User: A helix-borne tyrosine, flanked by aspartates, stands out at this site on a DUF4440 domain-containing protein from Burkholderiaceae. The binder is an antibody Fv, numbered sequentially along each chain.

Target: MKPEFSLLQMRDVWIDAYKYGDIDQLDFVQSAHFIVKRGETILTKQQQLGHIRTRLAANAWRADELNAHDETKDVMEHAEWATISGTGSMRQNGRVLSRFRFLELWLVSDGRWQVAALCYEDAGNREASS

Starting Fv: VH: QVQLQESGPGLVKPSETLSLTCTVSGFSLTGRRWHWVRQAPGKGLEWLGVIKGSGSAYYNTPFTSRLTISVDTSKNQFSLKLSSVTAADTAVYYCARRKVLALEHWGQGTLVTVSS VL: EIVLTQSPDFQSVTPKEKVTITCRASQSDWGFRHWYQQKPDQSPKLLIKHASTLESGIPSRFSGSGSGTDFTLTINSLEAEDAATYYCQQSSPRISTFGQGTKLEIK

Folding the sequences together gives this model.
Amino acid sequence: MKPEFSLLQMRDVWIDAYKYGDIDQLDFVQSAHFIVKRGETILTKQQQLGHIRTRLAANAWRADELNAHDETKDVMEHAEWATISGTGSMRQNGRVLSRFRFLELWLVSDGRWQVAALCYEDAGNREASS
Amino acid sequence: QVQLQESGPGLVKPSETLSLTCTVSGFSLTGRRWHWVRQAPGKGLEWLGVIKGSGSAYYNTPFTSRLTISVDTSKNQFSLKLSSVTAADTAVYYCARRKVLALEHWGQGTLVTVSS
Amino acid sequence: EIVLTQSPDFQSVTPKEKVTITCRASQSDWGFRHWYQQKPDQSPKLLIKHASTLESGIPSRFSGSGSGTDFTLTINSLEAEDAATYYCQQSSPRISTFGQGTKLEIK
Repeated sequence: MKPEFSLLQMRDVWIDAYKYGDIDQLDFVQSAHFIVKRGETILTKQQQLGHIRTRLAANAWRADELNAHDETKDVMEHAEWATISGTGSMRQNGRVLSRFRFLELWLVSDGRWQVAALCYEDAGNREASS
Repeated sequence: QVQLQESGPGLVKPSETLSLTCTVSGFSLTGRRWHWVRQAPGKGLEWLGVIKGSGSAYYNTPFTSRLTISVDTSKNQFSLKLSSVTAADTAVYYCARRKVLALEHWGQGTLVTVSS
Repeated sequence: EIVLTQSPDFQSVTPKEKVTITCRASQSDWGFRHWYQQKPDQSPKLLIKHASTLESGIPSRFSGSGSGTDFTLTINSLEAEDAATYYCQQSSPRISTFGQGTKLEIK
């Protein structure tokens, strides 16, 4: 049973939904047990969506001022699961504000690709000892 | 419980600007996508554009030079301005709310006639 | 630019018959597919979203299917109240387009 839409189509929907705080779209494309792991912090789907709702209500969701860019991207797609990993940057008006490494886990569920996990961490320079 | 209501002048002269407002009740504009769609008499639906509650908009290609969509979150309204109108812009104009890329809630529509 | 072509443009049908409306996209791969019903002097009403998911409150005689460029709306055992114009839509996060419409009338 092939998913109705391709992996990269669903990822494009997911990235756009996050950028603009589109709660209903995020709920559709993120799996029921979606998690975000940032360094040692873990957020559940409910916590992430709750945070976005709070920021939207305060007119403070600023993701549309910041753009995430894939600097490198490796896609490993199988019939019912996939990983997308690489390095990215957060940019504002063309300026790079931060860099990060990421890993996404995607699963086919209910006939569609759904993102099940996002792991990311700063790729900042810890090379120099302080 | 969600209601969308279009409002504005029903008659606009050629070369002038058509201006409509959609008032949303029962639901906040933030975190959602809001569309304008029109339908000329006897014709099909034509998608005009979409705006987010934050104010960013995308327009159907033929309208990019003439169409502006805007939001006023304090009034829970979003608006359409179409400049340099001709008789070809005579249509029923609908506002709609998007959910998961589908237009699930529609206003009742308002006829705008472009005539001298 | 994606163009959606519906077929037929018009069909006169007898109650209780099966009706199939097709929607063909000029390109595969982009956007979600939806179906809308519009009765005279009324706003469009969402029937089917994401190609095959019935919207809440829509009778089970309506169904949708398809993939790639070819999508269909099926009305099993047509009822008189189903006389309307039907539109397919393709939508992505940033753009959308409608088919030209299919008008169904009851004989």

How do they meet?

Model: That tyrosine, target Y20, lies against heavy-chain R33 and K52. Heavy-chain R33, R97 and R98 form salt bridges with target D16, D24 and D22 respectively, while heavy-chain V100 and light-chain F32 and H50 cover target F28. All structures here, and the binding outcomes drawn from them, are computed rather than measured. Each design is compared with the parent, the best one so far.

User: Should light-chain R94Y be avoided?

Model: Yes, predicted binding drops, so the parent stays. In CDR-L3, the arginine pairs with target D12 and D16. Tyrosine has no positive charge to offer them, which may explain the drop, but this design cannot be placed reliably, so its contacts are unknown.

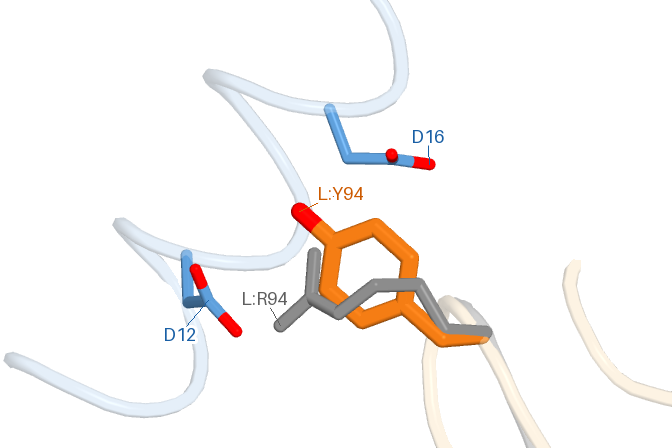
Light-chain R94Y is overlaid on the parent's pose, with the old side chain gray, the new one orange and target D12 and D16 blue. Each close-up shows one of several predicted models, with close polar atoms joined by dashes; the description keeps to bonds found in a majority of the models.

User: Is the design with heavy-chain K52Y and light-chain P93L worse at binding than the parent?

Model: No, it's predicted to be far better, and both replacements carry forward. In CDR-H2, tyrosine rests on target Y20 as lysine does. In CDR-L3, leucine keeps proline's contacts with target V13 and D16 and also reaches D12. Fuller packing plausibly outweighs two apparent costs: heavy-chain R33 leaves target Y20, and light-chain R94 nears the like charge of target K19. This design cannot apportion the credit.

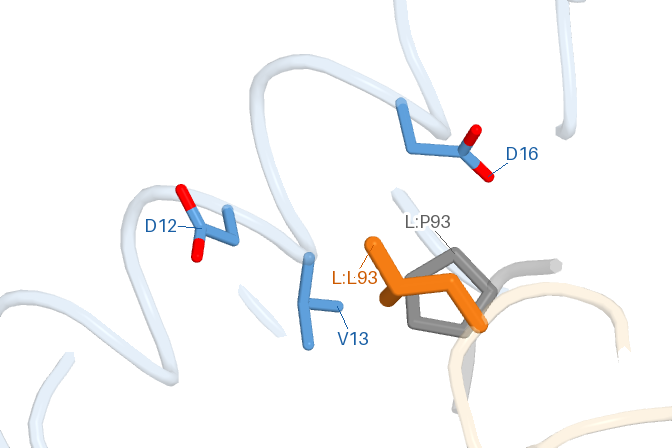
Light-chain P93L is shown with target D12, V13 and D16.

User: Does heavy-chain L101F help or hurt?

Model: It helps, by prediction, and joins the parent. This CDR-H3 leucine touches target Q25, whereas phenylalanine spans both Q25 and V13. Heavy-chain R98 also gains a hydrogen bond to target Q25. The larger ring probably fills space that leucine leaves open.

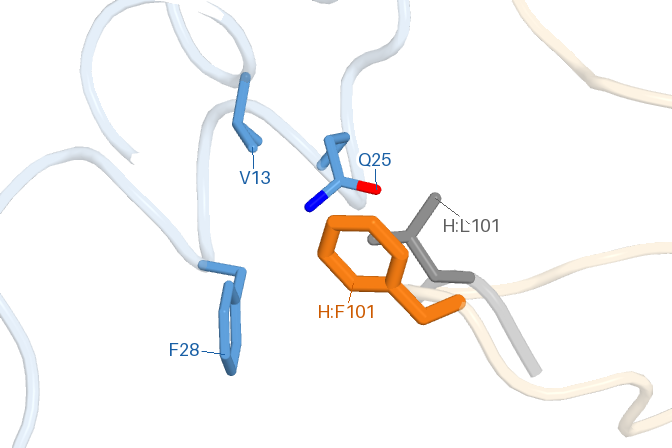
Heavy-chain L101F is shown with target V13, Q25 and F28.

User: How do heavy-chain R33S and Y52K together alter the interaction?

Model: The modelled interaction is diminished, and neither is kept. In CDR-H1, R33 bridges target D16 and D22, while serine manages only a hydrogen bond to D22. Lysine at 52 stays against target Y20 and turns tyrosine's hydrogen bond with D16 into a salt bridge. Heavy-chain S54 gains contact with target Y20, and heavy-chain R98 trades target Q25 for D22. These gains apparently cannot make up for the arginine, though its role isn't isolated.

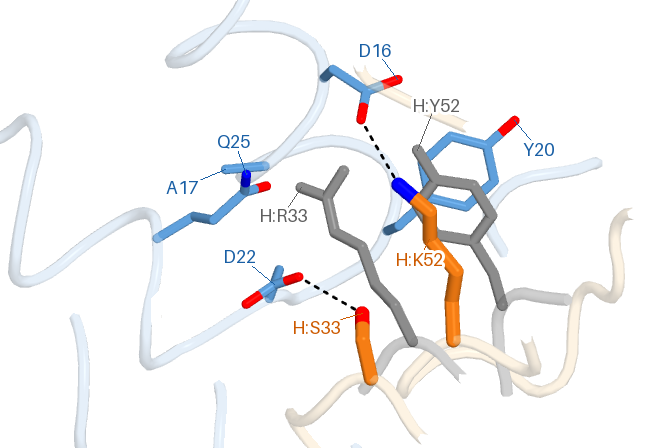
Heavy-chain R33S and Y52K appear with target D16, A17, Y20, D22 and Q25.

User: Does the design with light-chain G31M and H50L retain less affinity than the parent?

Model: No, its expected affinity is about the same, and the parent stands. Position 31 in CDR-L1 only grazes target F5 as either glycine or methionine. In CDR-L2, histidine lies against target F28, whereas leucine meets F5. Exchanging one aromatic neighbour for another may be an even trade.

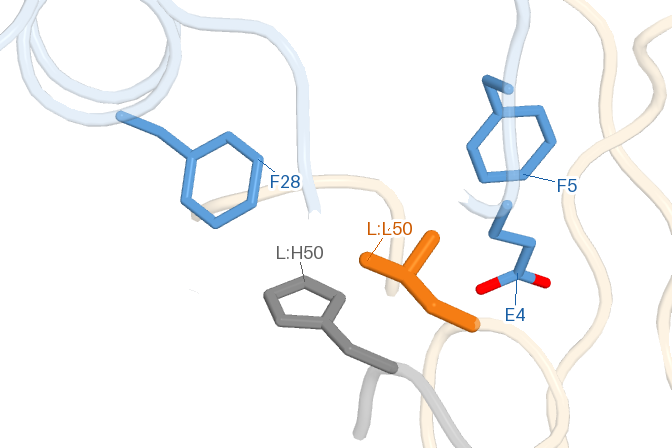
Light-chain H50L is shown with target E4, F5 and F28.

User: Does the heavy-chain G31S design hold the target more tightly?

Model: Seemingly not; its predicted grip loosens, so glycine stays. This CDR-H1 glycine skims target Y20 through I23, along with L56. Serine settles against I23, but heavy-chain Y52 loses its hydrogen bond to target D16, and heavy-chain R97 its salt bridge to target D24. Even a small side chain may nudge the neighbouring loops out of position.

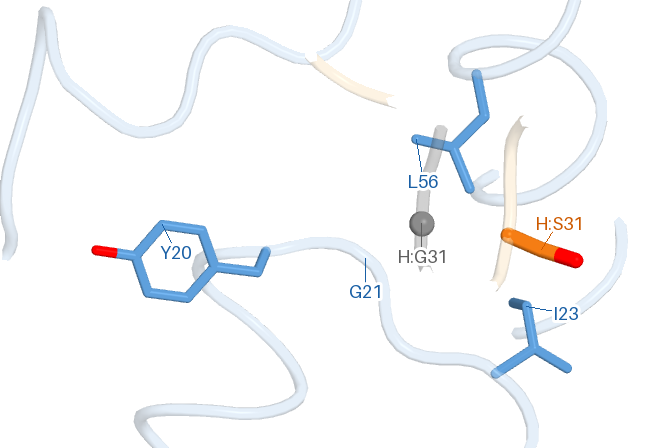
Heavy-chain G31S appears with target Y20, G21, I23 and L56.

User: Should heavy-chain S56D be avoided?

Model: No, it boosts computed binding and enters the parent. Serine and aspartate at this CDR-H2 position both touch target Y20 and hydrogen-bond to it, so the contacts alone don't explain the gain. A charged carboxylate may accept a stronger hydrogen bond, or feel the attraction of target K19.

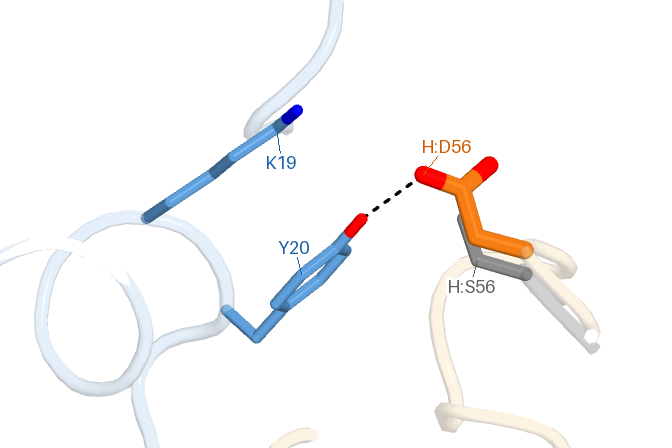
Heavy-chain S56D is shown with target K19 and Y20.

User: Is the heavy-chain T30S design worse at binding than the parent?

Model: No, they're predicted to be comparable, and threonine remains. In CDR-H1, it brushes target L56 and N59, while serine sits more closely against L56. Threonine's extra methyl group seems to matter little at this edge of the site.

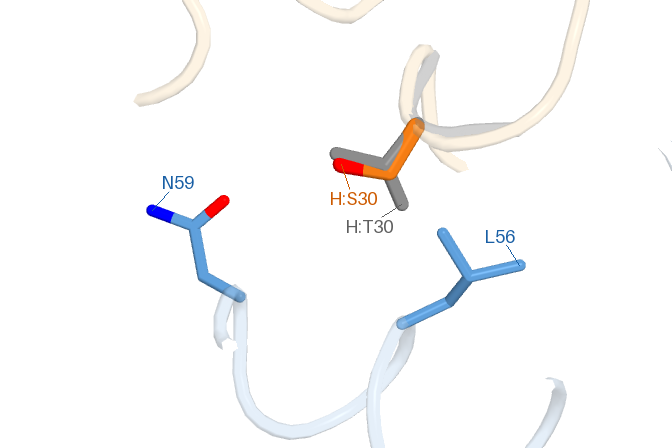
Heavy-chain T30S appears with target L56 and N59.

User: Do heavy-chain Y52N and R97D together help or hurt?

Model: They hurt predicted binding badly, and both are dropped. In the parent, heavy-chain Y52 contacts target Y20 and D16, and R97 in CDR-H3 pairs with target D24. The new design has no dependable placement. Aspartate facing target D24 would probably be repelled, and the short asparagine may cover Y20 poorly, but their effects can't be separated.

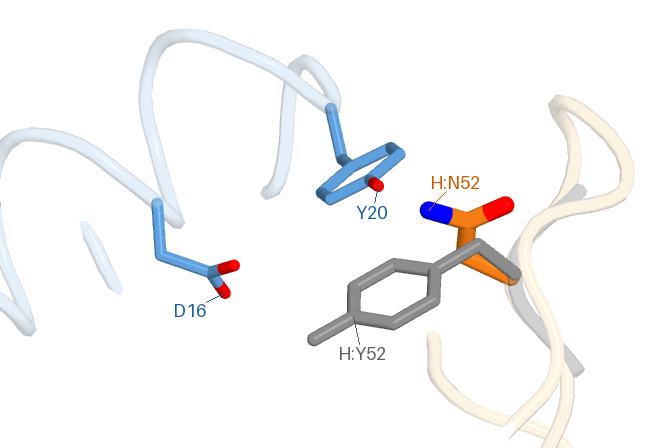
Heavy-chain Y52N is overlaid on the parent's pose beside target D16 and Y20.

User: State how heavy-chain R33F with light-chain R94Y alters the interaction.

Model: The computed interaction is greatly diminished, so the parent stays. Heavy-chain R33 gives up salt bridges to target D16 and D22, and light-chain R94 its bridge to D16. Both new rings reach target Y20, and the new tyrosine hydrogen-bonds to D16. Heavy-chain Y52 shifts its hydrogen bond from target D16 to the Y20 backbone, and heavy-chain R98 picks up target D22. Aromatic packing seems a poor substitute for positive charge around target D16.

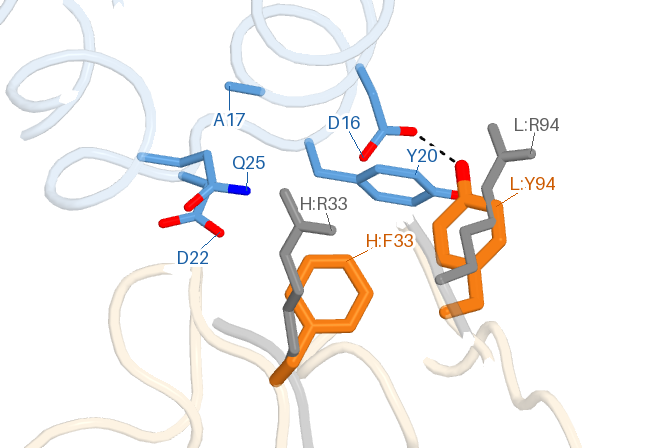
Heavy-chain R33F and light-chain R94Y appear with target D16, A17, Y20, D22 and Q25.

User: With heavy-chain Y52K alone, does the design retain less affinity than the parent?

Model: No, predicted affinity is about the same, and tyrosine stays. Lysine still lies against target Y20 but lacks the hydrogen bond to D16. Heavy-chain Y58 loses its bond to target Y20 and light-chain R94 its bridge to target D16, while heavy-chain R33 gains a bond to target Q25. This tolerance hints that light-chain P93L and heavy-chain R33S drive the outcomes of their respective pairs, although the parent has since changed.

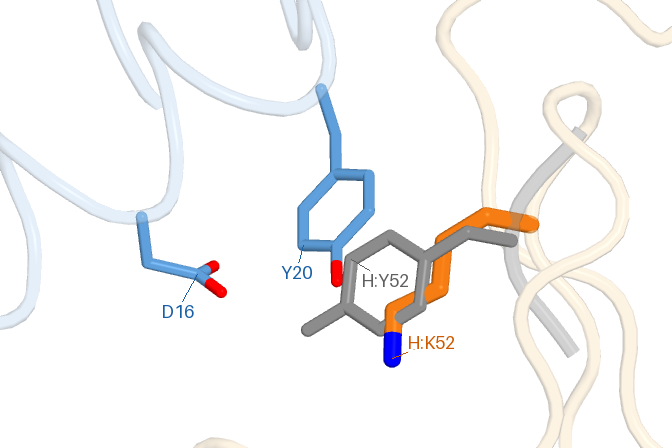
Heavy-chain Y52K is shown with target D16 and Y20.

User: Does the heavy-chain Y52F design hold on more tightly?

Model: Seemingly not; its modelled grip stays similar, and the parent is unchanged. Removing the hydroxyl costs the hydrogen bond to target D16, but the ring still meets Y20, and heavy-chain R33 again bonds to target Q25. Tyrosine, phenylalanine and lysine all reach target Y20, so that packing probably matters more than the hydroxyl.

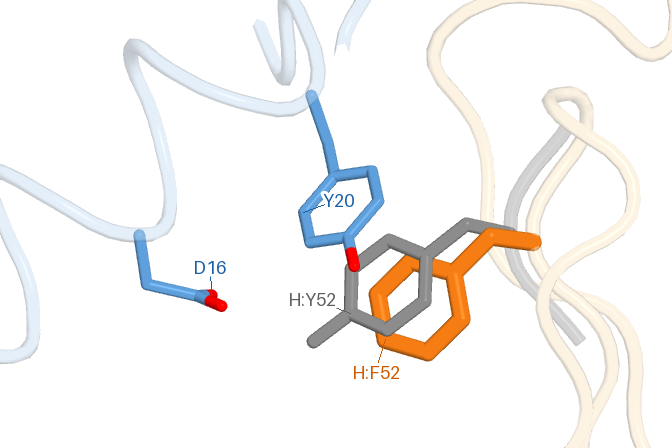
Heavy-chain Y52F appears with target D16 and Y20.

User: Should heavy-chain D56N be avoided?

Model: Yes, predicted binding falls, so aspartate is kept. Asparagine touches target Y20 without aspartate's hydrogen bond. Heavy-chain G31, R32 and R33 gain contacts with target I23, D24 and D22 respectively, while heavy-chain V100 leaves target D24. Since serine makes the hydrogen bond yet also trails aspartate, the negative charge is the likely advantage.

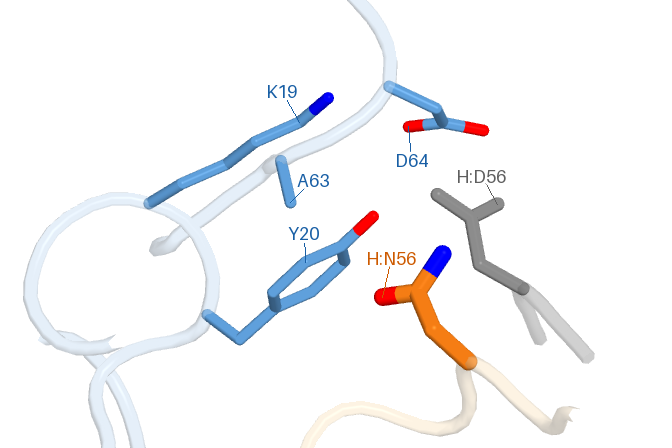
Heavy-chain D56N is shown with target K19, Y20, A63 and D64.

User: Is the heavy-chain F101L design worse at binding than the parent?

Model: Yes, it's predicted to be worse, and phenylalanine stays. In this parent the ring touches target V13, Q25 and F28, whereas leucine reaches only Q25. Light-chain W30 also loses target F5 and V13, and light-chain F32 exchanges target F28 for V13. The ring appears to support its neighbours' packing as well as its own.

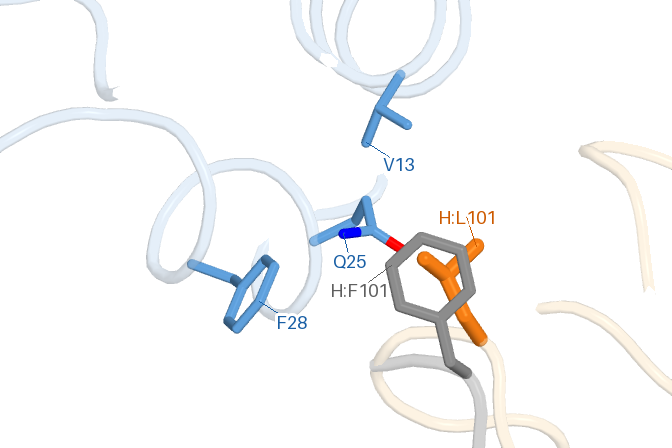
Heavy-chain F101L appears with target V13, Q25 and F28.

User: Which design is best overall?

Model: The one carrying heavy-chain K52Y, S56D and L101F with light-chain P93L. It is predicted to bind far better than the start, with a confidently modelled interface.

Final Fv: VH: QVQLQESGPGLVKPSETLSLTCTVSGFSLTGRRWHWVRQAPGKGLEWLGVIYGSGDAYYNTPFTSRLTISVDTSKNQFSLKLSSVTAADTAVYYCARRKVFALEHWGQGTLVTVSS VL: EIVLTQSPDFQSVTPKEKVTITCRASQSDWGFRHWYQQKPDQSPKLLIKHASTLESGIPSRFSGSGSGTDFTLTINSLEAEDAATYYCQQSSLRISTFGQGTKLEIK

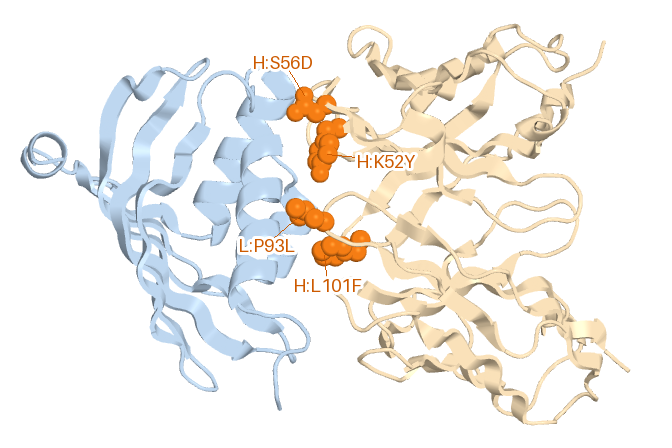
The whole final complex shows the target in pale blue and the binder in pale orange, with side chains that differ from the start as orange spheres.

User: What does this target want from a binder?

Model: The predictions favor positive charge facing target D16, D22 and D24, supplied by arginines at heavy-chain 33 and 97 and light-chain 94, though only the last is tested alone. Around target Y20, they favor aspartate at heavy-chain 56 and an aromatic or long side chain at heavy-chain 52. The surface around target V13 and F28 suits phenylalanine at heavy-chain 101 and probably leucine at light-chain 93, alongside the unvaried light-chain W30 and F32.

They argue against trading those arginines for neutral or acidic residues, putting serine or asparagine at heavy-chain 56, shrinking heavy-chain F101 to leucine, or replacing heavy-chain G31 with even a small residue like serine.